Engineer: The target is an SCP2 domain-containing protein from Actinomycetota.

Target sequence: MSKWLSQEWLDETRKMAEGQPDRPGASARMQYVVTGAPDGDIEYYWVLENGKILESQLGRLDDAEVTLTTGYDDAMKIQKGELDANAAFMQGKVKVTGNMAKVMSLLPITNSPEYKQLQAEISAITEF

Starting nanobody, numbered sequentially along the chain: QVQLAESGGGLVQAGGSLRLSCAASGRTDSNFMTGWFRQAPGKERDFVAGINVESQITYYADSVKGRFTITRDNYKNTLYLQMDSLKPEDTAVYYCKGVFWDRDRDEVIDVWGQGTLVTVSS

Computed backbone of the complex, before any changes:
Amino acid sequence: MSKWLSQEWLDETRKMAEGQPDRPGASARMQYVVTGAPDGDIEYYWVLENGKILESQLGRLDDAEVTLTTGYDDAMKIQKGELDANAAFMQGKVKVTGNMAKVMSLLPITNSPEYKQLQAEISAITEF
Amino acid sequence: QVQLAESGGGLVQAGGSLRLSCAASGRTDSNFMTGWFRQAPGKERDFVAGINVESQITYYADSVKGRFTITRDNYKNTLYLQMDSLKPEDTAVYYCKGVFWDRDRDEVIDVWGQGTLVTVSS
């Protein structure tokens, strides 16, 4: 069990994601911002290459191509599978700045069976 | 520019059905997500259903799963919401929303229709 959005959690979830299929062209330098967490806003980033997470770190990525900003409660629902990521985006609960083409190409991946299984496995090892 | 126009609202008895339509006109080729929202009197506007234009993957609010079906005719640029097994709590103004990527500005643009009233009587 790892505390949600801790560096340990980011490291463990990156390793769990190594089993995902290759997705050519699904590459982006992505900044995440989770607002309103109990101890203040949380910033972390991913470096994606062809669907694989090469880096997953707390902090700010200087050359981020896309920034995704989500409130703490909504982000938790998404992580637990209680709120579909596409539905959250449609509702304006995920704010996006930067390269929209990359976000648009990545959103459908969140509906794949492989991604949904991974999301369930991650939720099972997460201390919320 | 893009304009959205809803139709198909009206009065229906509980247990009945309605089909809403949302016709898109103007520059519609950059619409990547579209869906329905509703606003009951005195309430905030709530998500009902959405669809990804390219993949046709659908997503629904829990309150309507199994009763409502969203579809899109990509040739006609028309979004539909088939509403079955209607309940009085489905009474609301239903709004169509389109999410478009403005490639010239590299921006996401939300476009809303004007709404169509659905009243479900017991």

Analyst: All structures and binding effects here are computed, not measured, and may be mistaken.

Engineer: What does T34N/G35N/I57V do to the nanobody?

Analyst: Predicted affinity falls sharply, and no reliable pose emerges. In the starting design, Thr34 and Gly35 of CDR1 graze target Met90, while Ile57 of CDR2 rests on target Asn111. Polar asparagines may fit poorly beside methionine, but no replacement is isolated. The starting design remains the baseline.

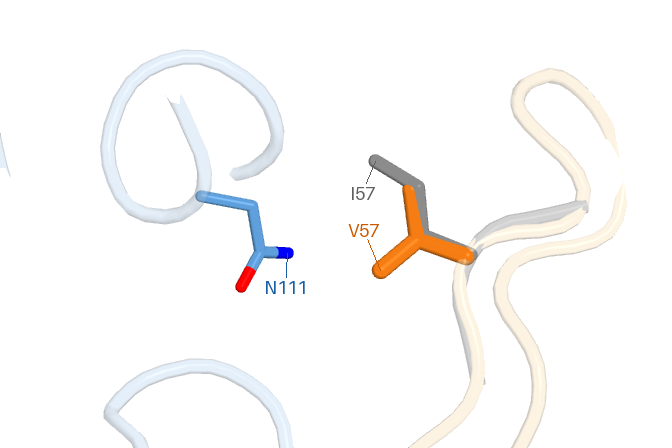
I57V near target Asn111, with the variant laid onto the earlier pose, the old side chain gray, the new orange and target residues blue. These views use one predicted model apiece and draw its polar contacts as dashes; the text follows the consensus of the predictions, so the two can differ.

Engineer: And F32R/M33F/Y59Q?

Analyst: This scores far below the baseline, with no dependable pose. Binder Phe32 and Met33 normally cover a helical patch including target Phe89, Met90 and Met104, and binder Tyr59 meets Asn86 and Ala87. Charge or extra bulk could disrupt that largely nonpolar fit, though the effects cannot be separated.

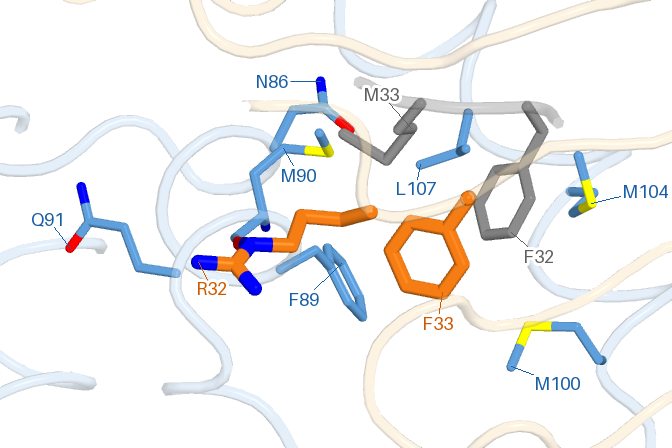
M33F/F32R with target Asn86, Phe89, Met90 and Met104.

Engineer: What about F32I alone?

Analyst: Predicted affinity is essentially unchanged, so the baseline stays. Isoleucine keeps target Met104 but loses Phe89, which binder Val99 picks up. Binder Tyr59 also gains a hydrogen bond to target Asn111, so neighbors may compensate.

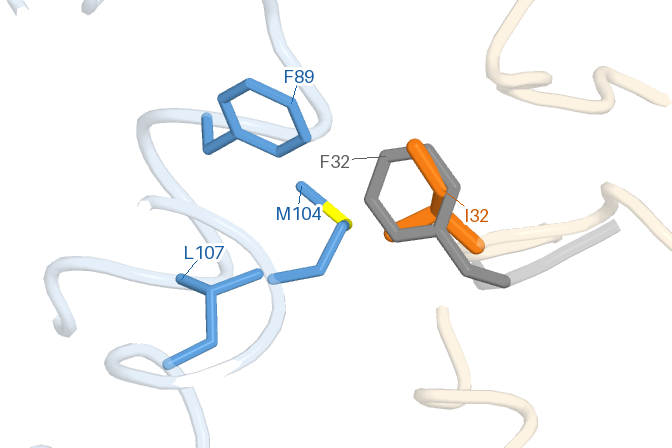
F32I with target Phe89, Met104 and Leu107.

Engineer: How does Y59L fare in CDR2?

Analyst: It is predicted to impair binding and is dropped. Leucine touches target Asn86 and Ala87 just as tyrosine does, so the contacts don't explain the loss. A flat ring may fit that helix surface better.

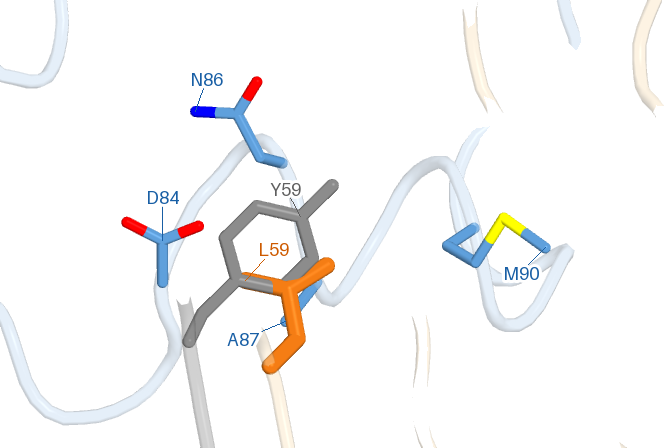
Y59L with target Asp84, Asn86, Ala87 and Met90.

Engineer: Suppose it comes as part of F32Y/Y59L/V108L?

Analyst: Predicted affinity falls steeply, with no trustworthy pose. Besides Y59L, already unfavorable alone, this adds a hydroxyl near target Phe89 and Met104 and reshapes the CDR3 side chain against target Met100. Either could contribute.

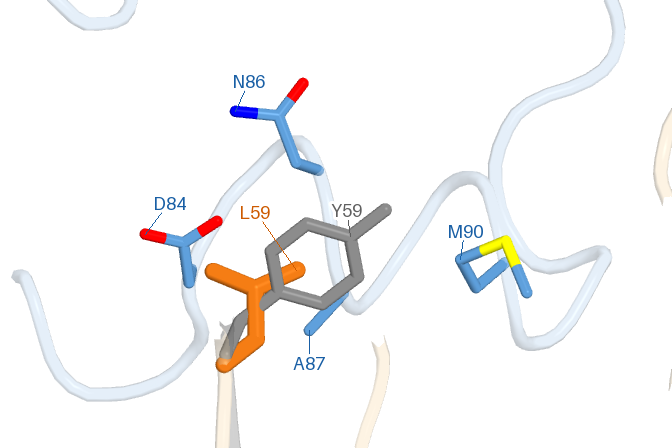
Y59L with target Asp84, Asn86, Ala87 and Met90.

Engineer: What happens with G35Y?

Analyst: The design scores far below the baseline and has no convincing pose. Binder Gly35 only brushes target Met90, but its lack of a side chain may leave room for that methionine. Tyrosine would plausibly crowd the space.

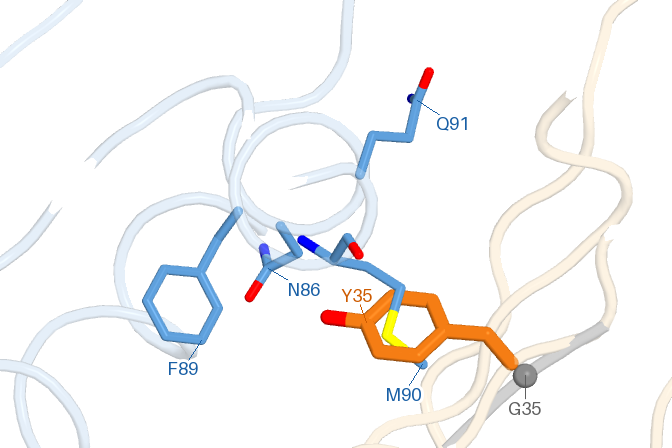
G35Y, with the variant laid onto the earlier pose, near target Asn86, Phe89, Met90 and Gln91.

Engineer: And F32L?

Analyst: It scores level with the baseline and is not kept. Leucine trades target Phe89 for Met100 while holding Met104, and binder Val99 again reaches Phe89. One nonpolar arrangement seems to substitute for another.

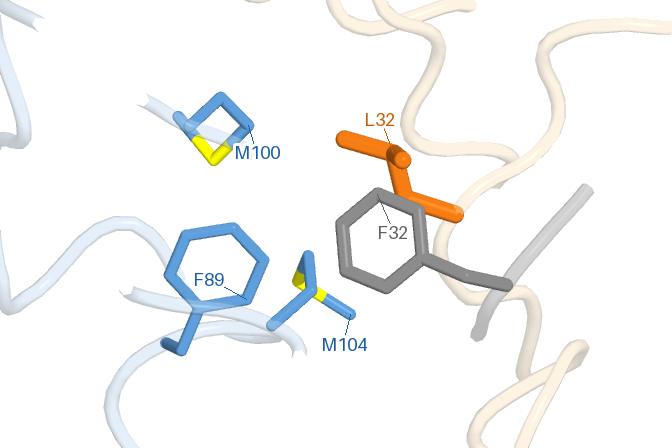
F32L with target Phe89, Met100 and Met104.

Engineer: What comes of Y59I/V99E/E107Q?

Analyst: It is predicted to impair binding severely, leaving no credible pose. Binder Val99 in CDR3 normally lies against target Met90, where burying glutamate could be costly. But the ring at binder position 59 also disappears, and Glu107, which has no stable target contact, changes too. The cause stays unresolved.

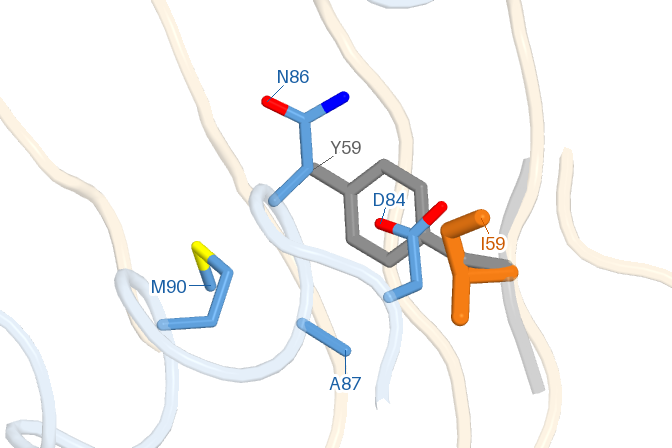
Y59I with target Asp84, Asn86, Ala87 and Met90.

Engineer: How about F32V?

Analyst: Predicted affinity holds about steady, and the baseline stands. Valine retains target Met104, with binder Val99 once more taking over Phe89. In this setting, position 32 appears to tolerate nonpolar side chains of several sizes.

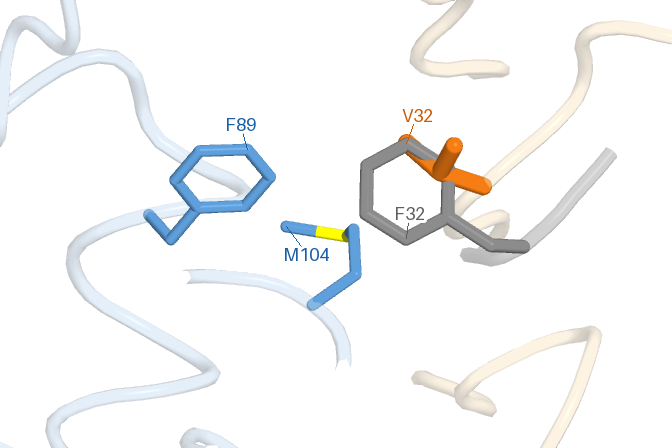
F32V with target Phe89 and Met104.

Engineer: What does N52W do in CDR2?

Analyst: Predicted affinity rises, making this the new baseline. Asparagine scarcely reaches target Pro108, whereas tryptophan lies against Met104, Leu107 and Pro108 and hydrogen-bonds to Asn86. The backbone of binder Thr58 also gains a hydrogen bond to target Asn111. A broad ring with a hydrogen-bond donor seems to suit this nonpolar patch and its polar edge.

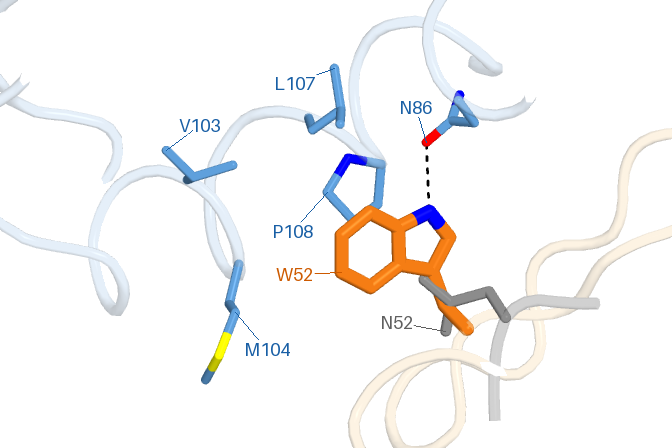
N52W with target Asn86, Met104, Leu107 and Pro108.

Engineer: With that in place, what about V99I?

Analyst: It scores below the baseline and is set aside. Both side chains sit against target Met90, so the extra carbon finds no new partner. The contacts don't reveal why it loses ground.

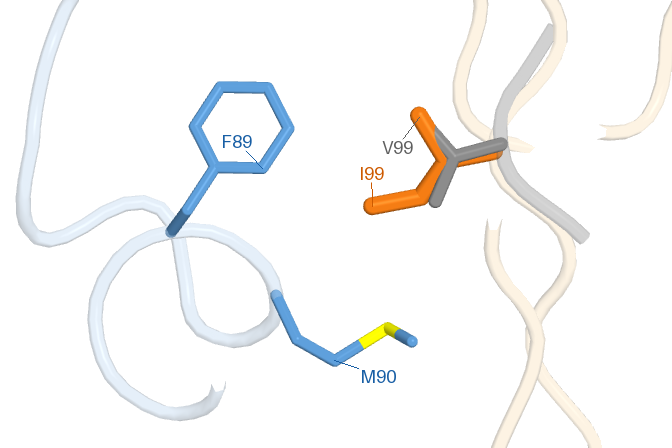
V99I with target Phe89 and Met90.

Engineer: And T34V?

Analyst: Predicted affinity falls, so threonine stays. Either residue makes only glancing contact with target Met90. The lost hydroxyl might matter within the nanobody, but the interface offers no explanation.

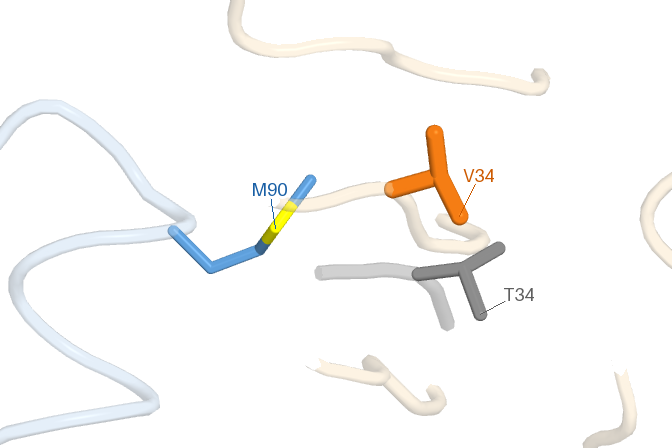
T34V with target Met90.

Engineer: What about V99I/W101Y/V108I, all in CDR3?

Analyst: The combination is predicted to improve binding and becomes the baseline. Binder Ile99 now reaches target Phe89 as well as Met90. Tyr101 keeps target Met100 and Met104 but gives up Ala101, and Ile108 stays on Met100. Elsewhere, binder Asp106 gains a hydrogen bond to the Met100 backbone, Phe32 reaches Leu107, and Trp52 exchanges Met104 and Pro108 for Asn111. Since V99I alone scores lower, the gain apparently needs at least one of its companions, perhaps to let the loop settle differently.

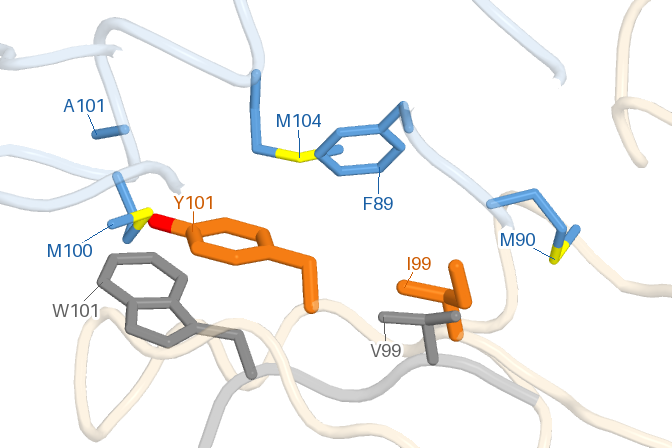
W101Y/V99I with target Phe89, Met90, Met100, Ala101 and Met104.

Engineer: How does Y59D compare?

Analyst: It scores far below the baseline. Here binder Tyr59 rests on target Asp84 and Asn86 and hydrogen-bonds to Asn86 and Asn111, while aspartate merely skims Ala87. Binder Asp106 also loses its hydrogen bond to Met100. Removing the ring probably hurts, and repulsion from Asp84, in a target loop, may add to the cost.

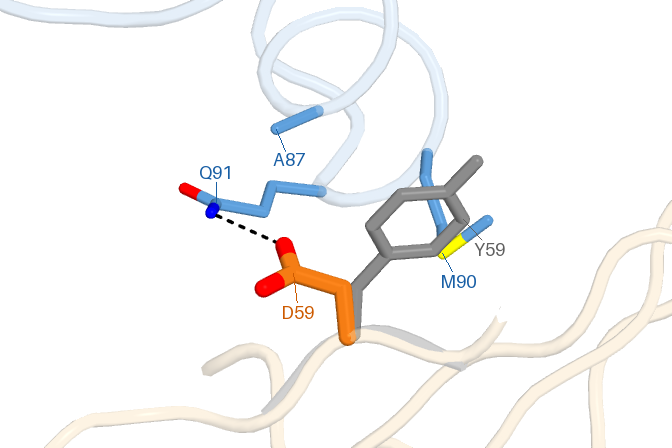
Y59D, with the old binder laid onto the new pose, near target Ala87, Met90 and Gln91.

Engineer: What does F32I do on this baseline?

Analyst: This time predicted affinity falls, so phenylalanine stays. Its ring now spans target Phe89, Met104 and Leu107, whereas isoleucine hardly reaches Met100. Binder Tyr101 loses Met104 too. A replacement that is neutral in the starting design can become costly, perhaps because the remodelled neighbors now rely on the ring.

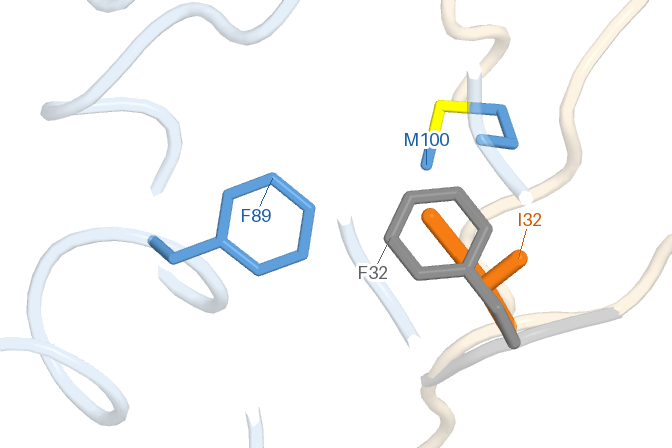
F32I, with the old binder laid onto the new pose, near target Phe89 and Met100.

Engineer: And Y59F?

Analyst: It scores above the baseline and is carried forward. Phenylalanine gives up tyrosine's hydrogen bonds and its contact with target Asp84, lying instead against Asn86, Ala87 and Met90. Taken with the leucine and aspartate results, this suggests that aromatic packing matters more here than the hydroxyl.

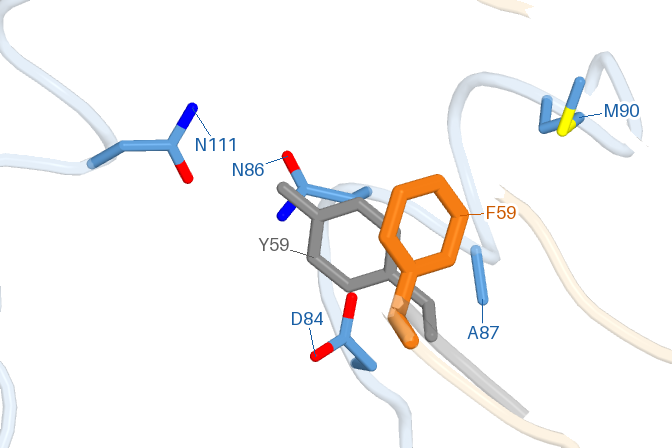
Y59F with target Asp84, Asn86, Ala87, Met90 and Asn111.

Engineer: What about Y101M?

Analyst: Predicted affinity hardly moves, and tyrosine is retained. Methionine has only a faint contact with target Met100, where tyrosine covers Met100 and Met104. Binder Phe32 and Trp52 both pick up Met100, which may offset the loss.

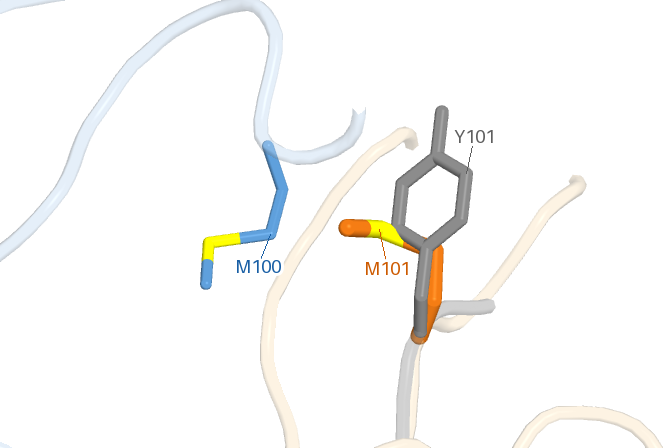
Y101M, with the old binder laid onto the new pose, near target Met100.

Engineer: Which design is best overall?

Analyst: The one carrying N52W/Y59F/V99I/W101Y/V108I, which scores far above the start and has a confidently predicted interface.

Final sequence: QVQLAESGGGLVQAGGSLRLSCAASGRTDSNFMTGWFRQAPGKERDFVAGIWVESQITFYADSVKGRFTITRDNYKNTLYLQMDSLKPEDTAVYYCKGIFYDRDRDEIIDVWGQGTLVTVSS

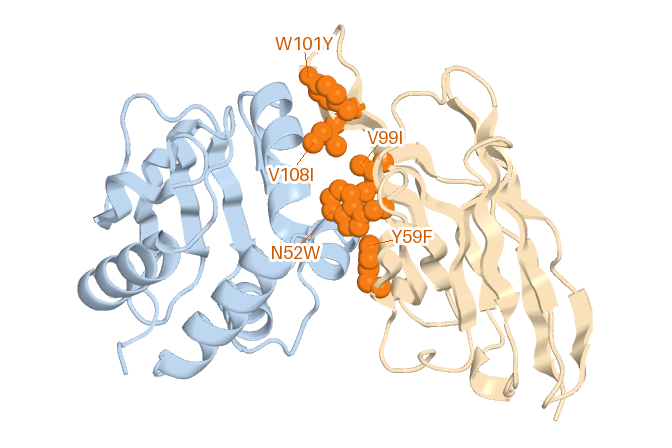
The final complex, with the target pale blue, the binder pale orange and side chains that differ from the start as orange spheres.

Engineer: What does this target want from a binder?

Analyst: The predictions favor nonpolar coverage of its helical face, centered on Phe89, Met90, Met100 and Met104. Binder Met33, framework Phe37 and Phe47, and Ile99 surround target Met90, while Tyr101 and Ile108 cover Met100. Ile99 is favored only together with the other CDR3 replacements, and position 101 also tolerates methionine.

Aromatic side chains are preferred at binder positions 52 and 59, with tryptophan reaching target Asn86 and Leu107 and phenylalanine lying on Asn86, Ala87 and Met90. Once the neighbors are remodelled, phenylalanine is also preferred at 32. Polar anchors come from binder Lys97 and Asp106, which hydrogen-bond to the target backbone at Met90 and at Met100 and Ala101, respectively, though neither is varied.

The predictions disfavor bulk at binder position 35, valine at 34, and leucine or especially aspartate at 59. Charged side chains at 32 and 99 also look risky, but that evidence comes only from combined replacements.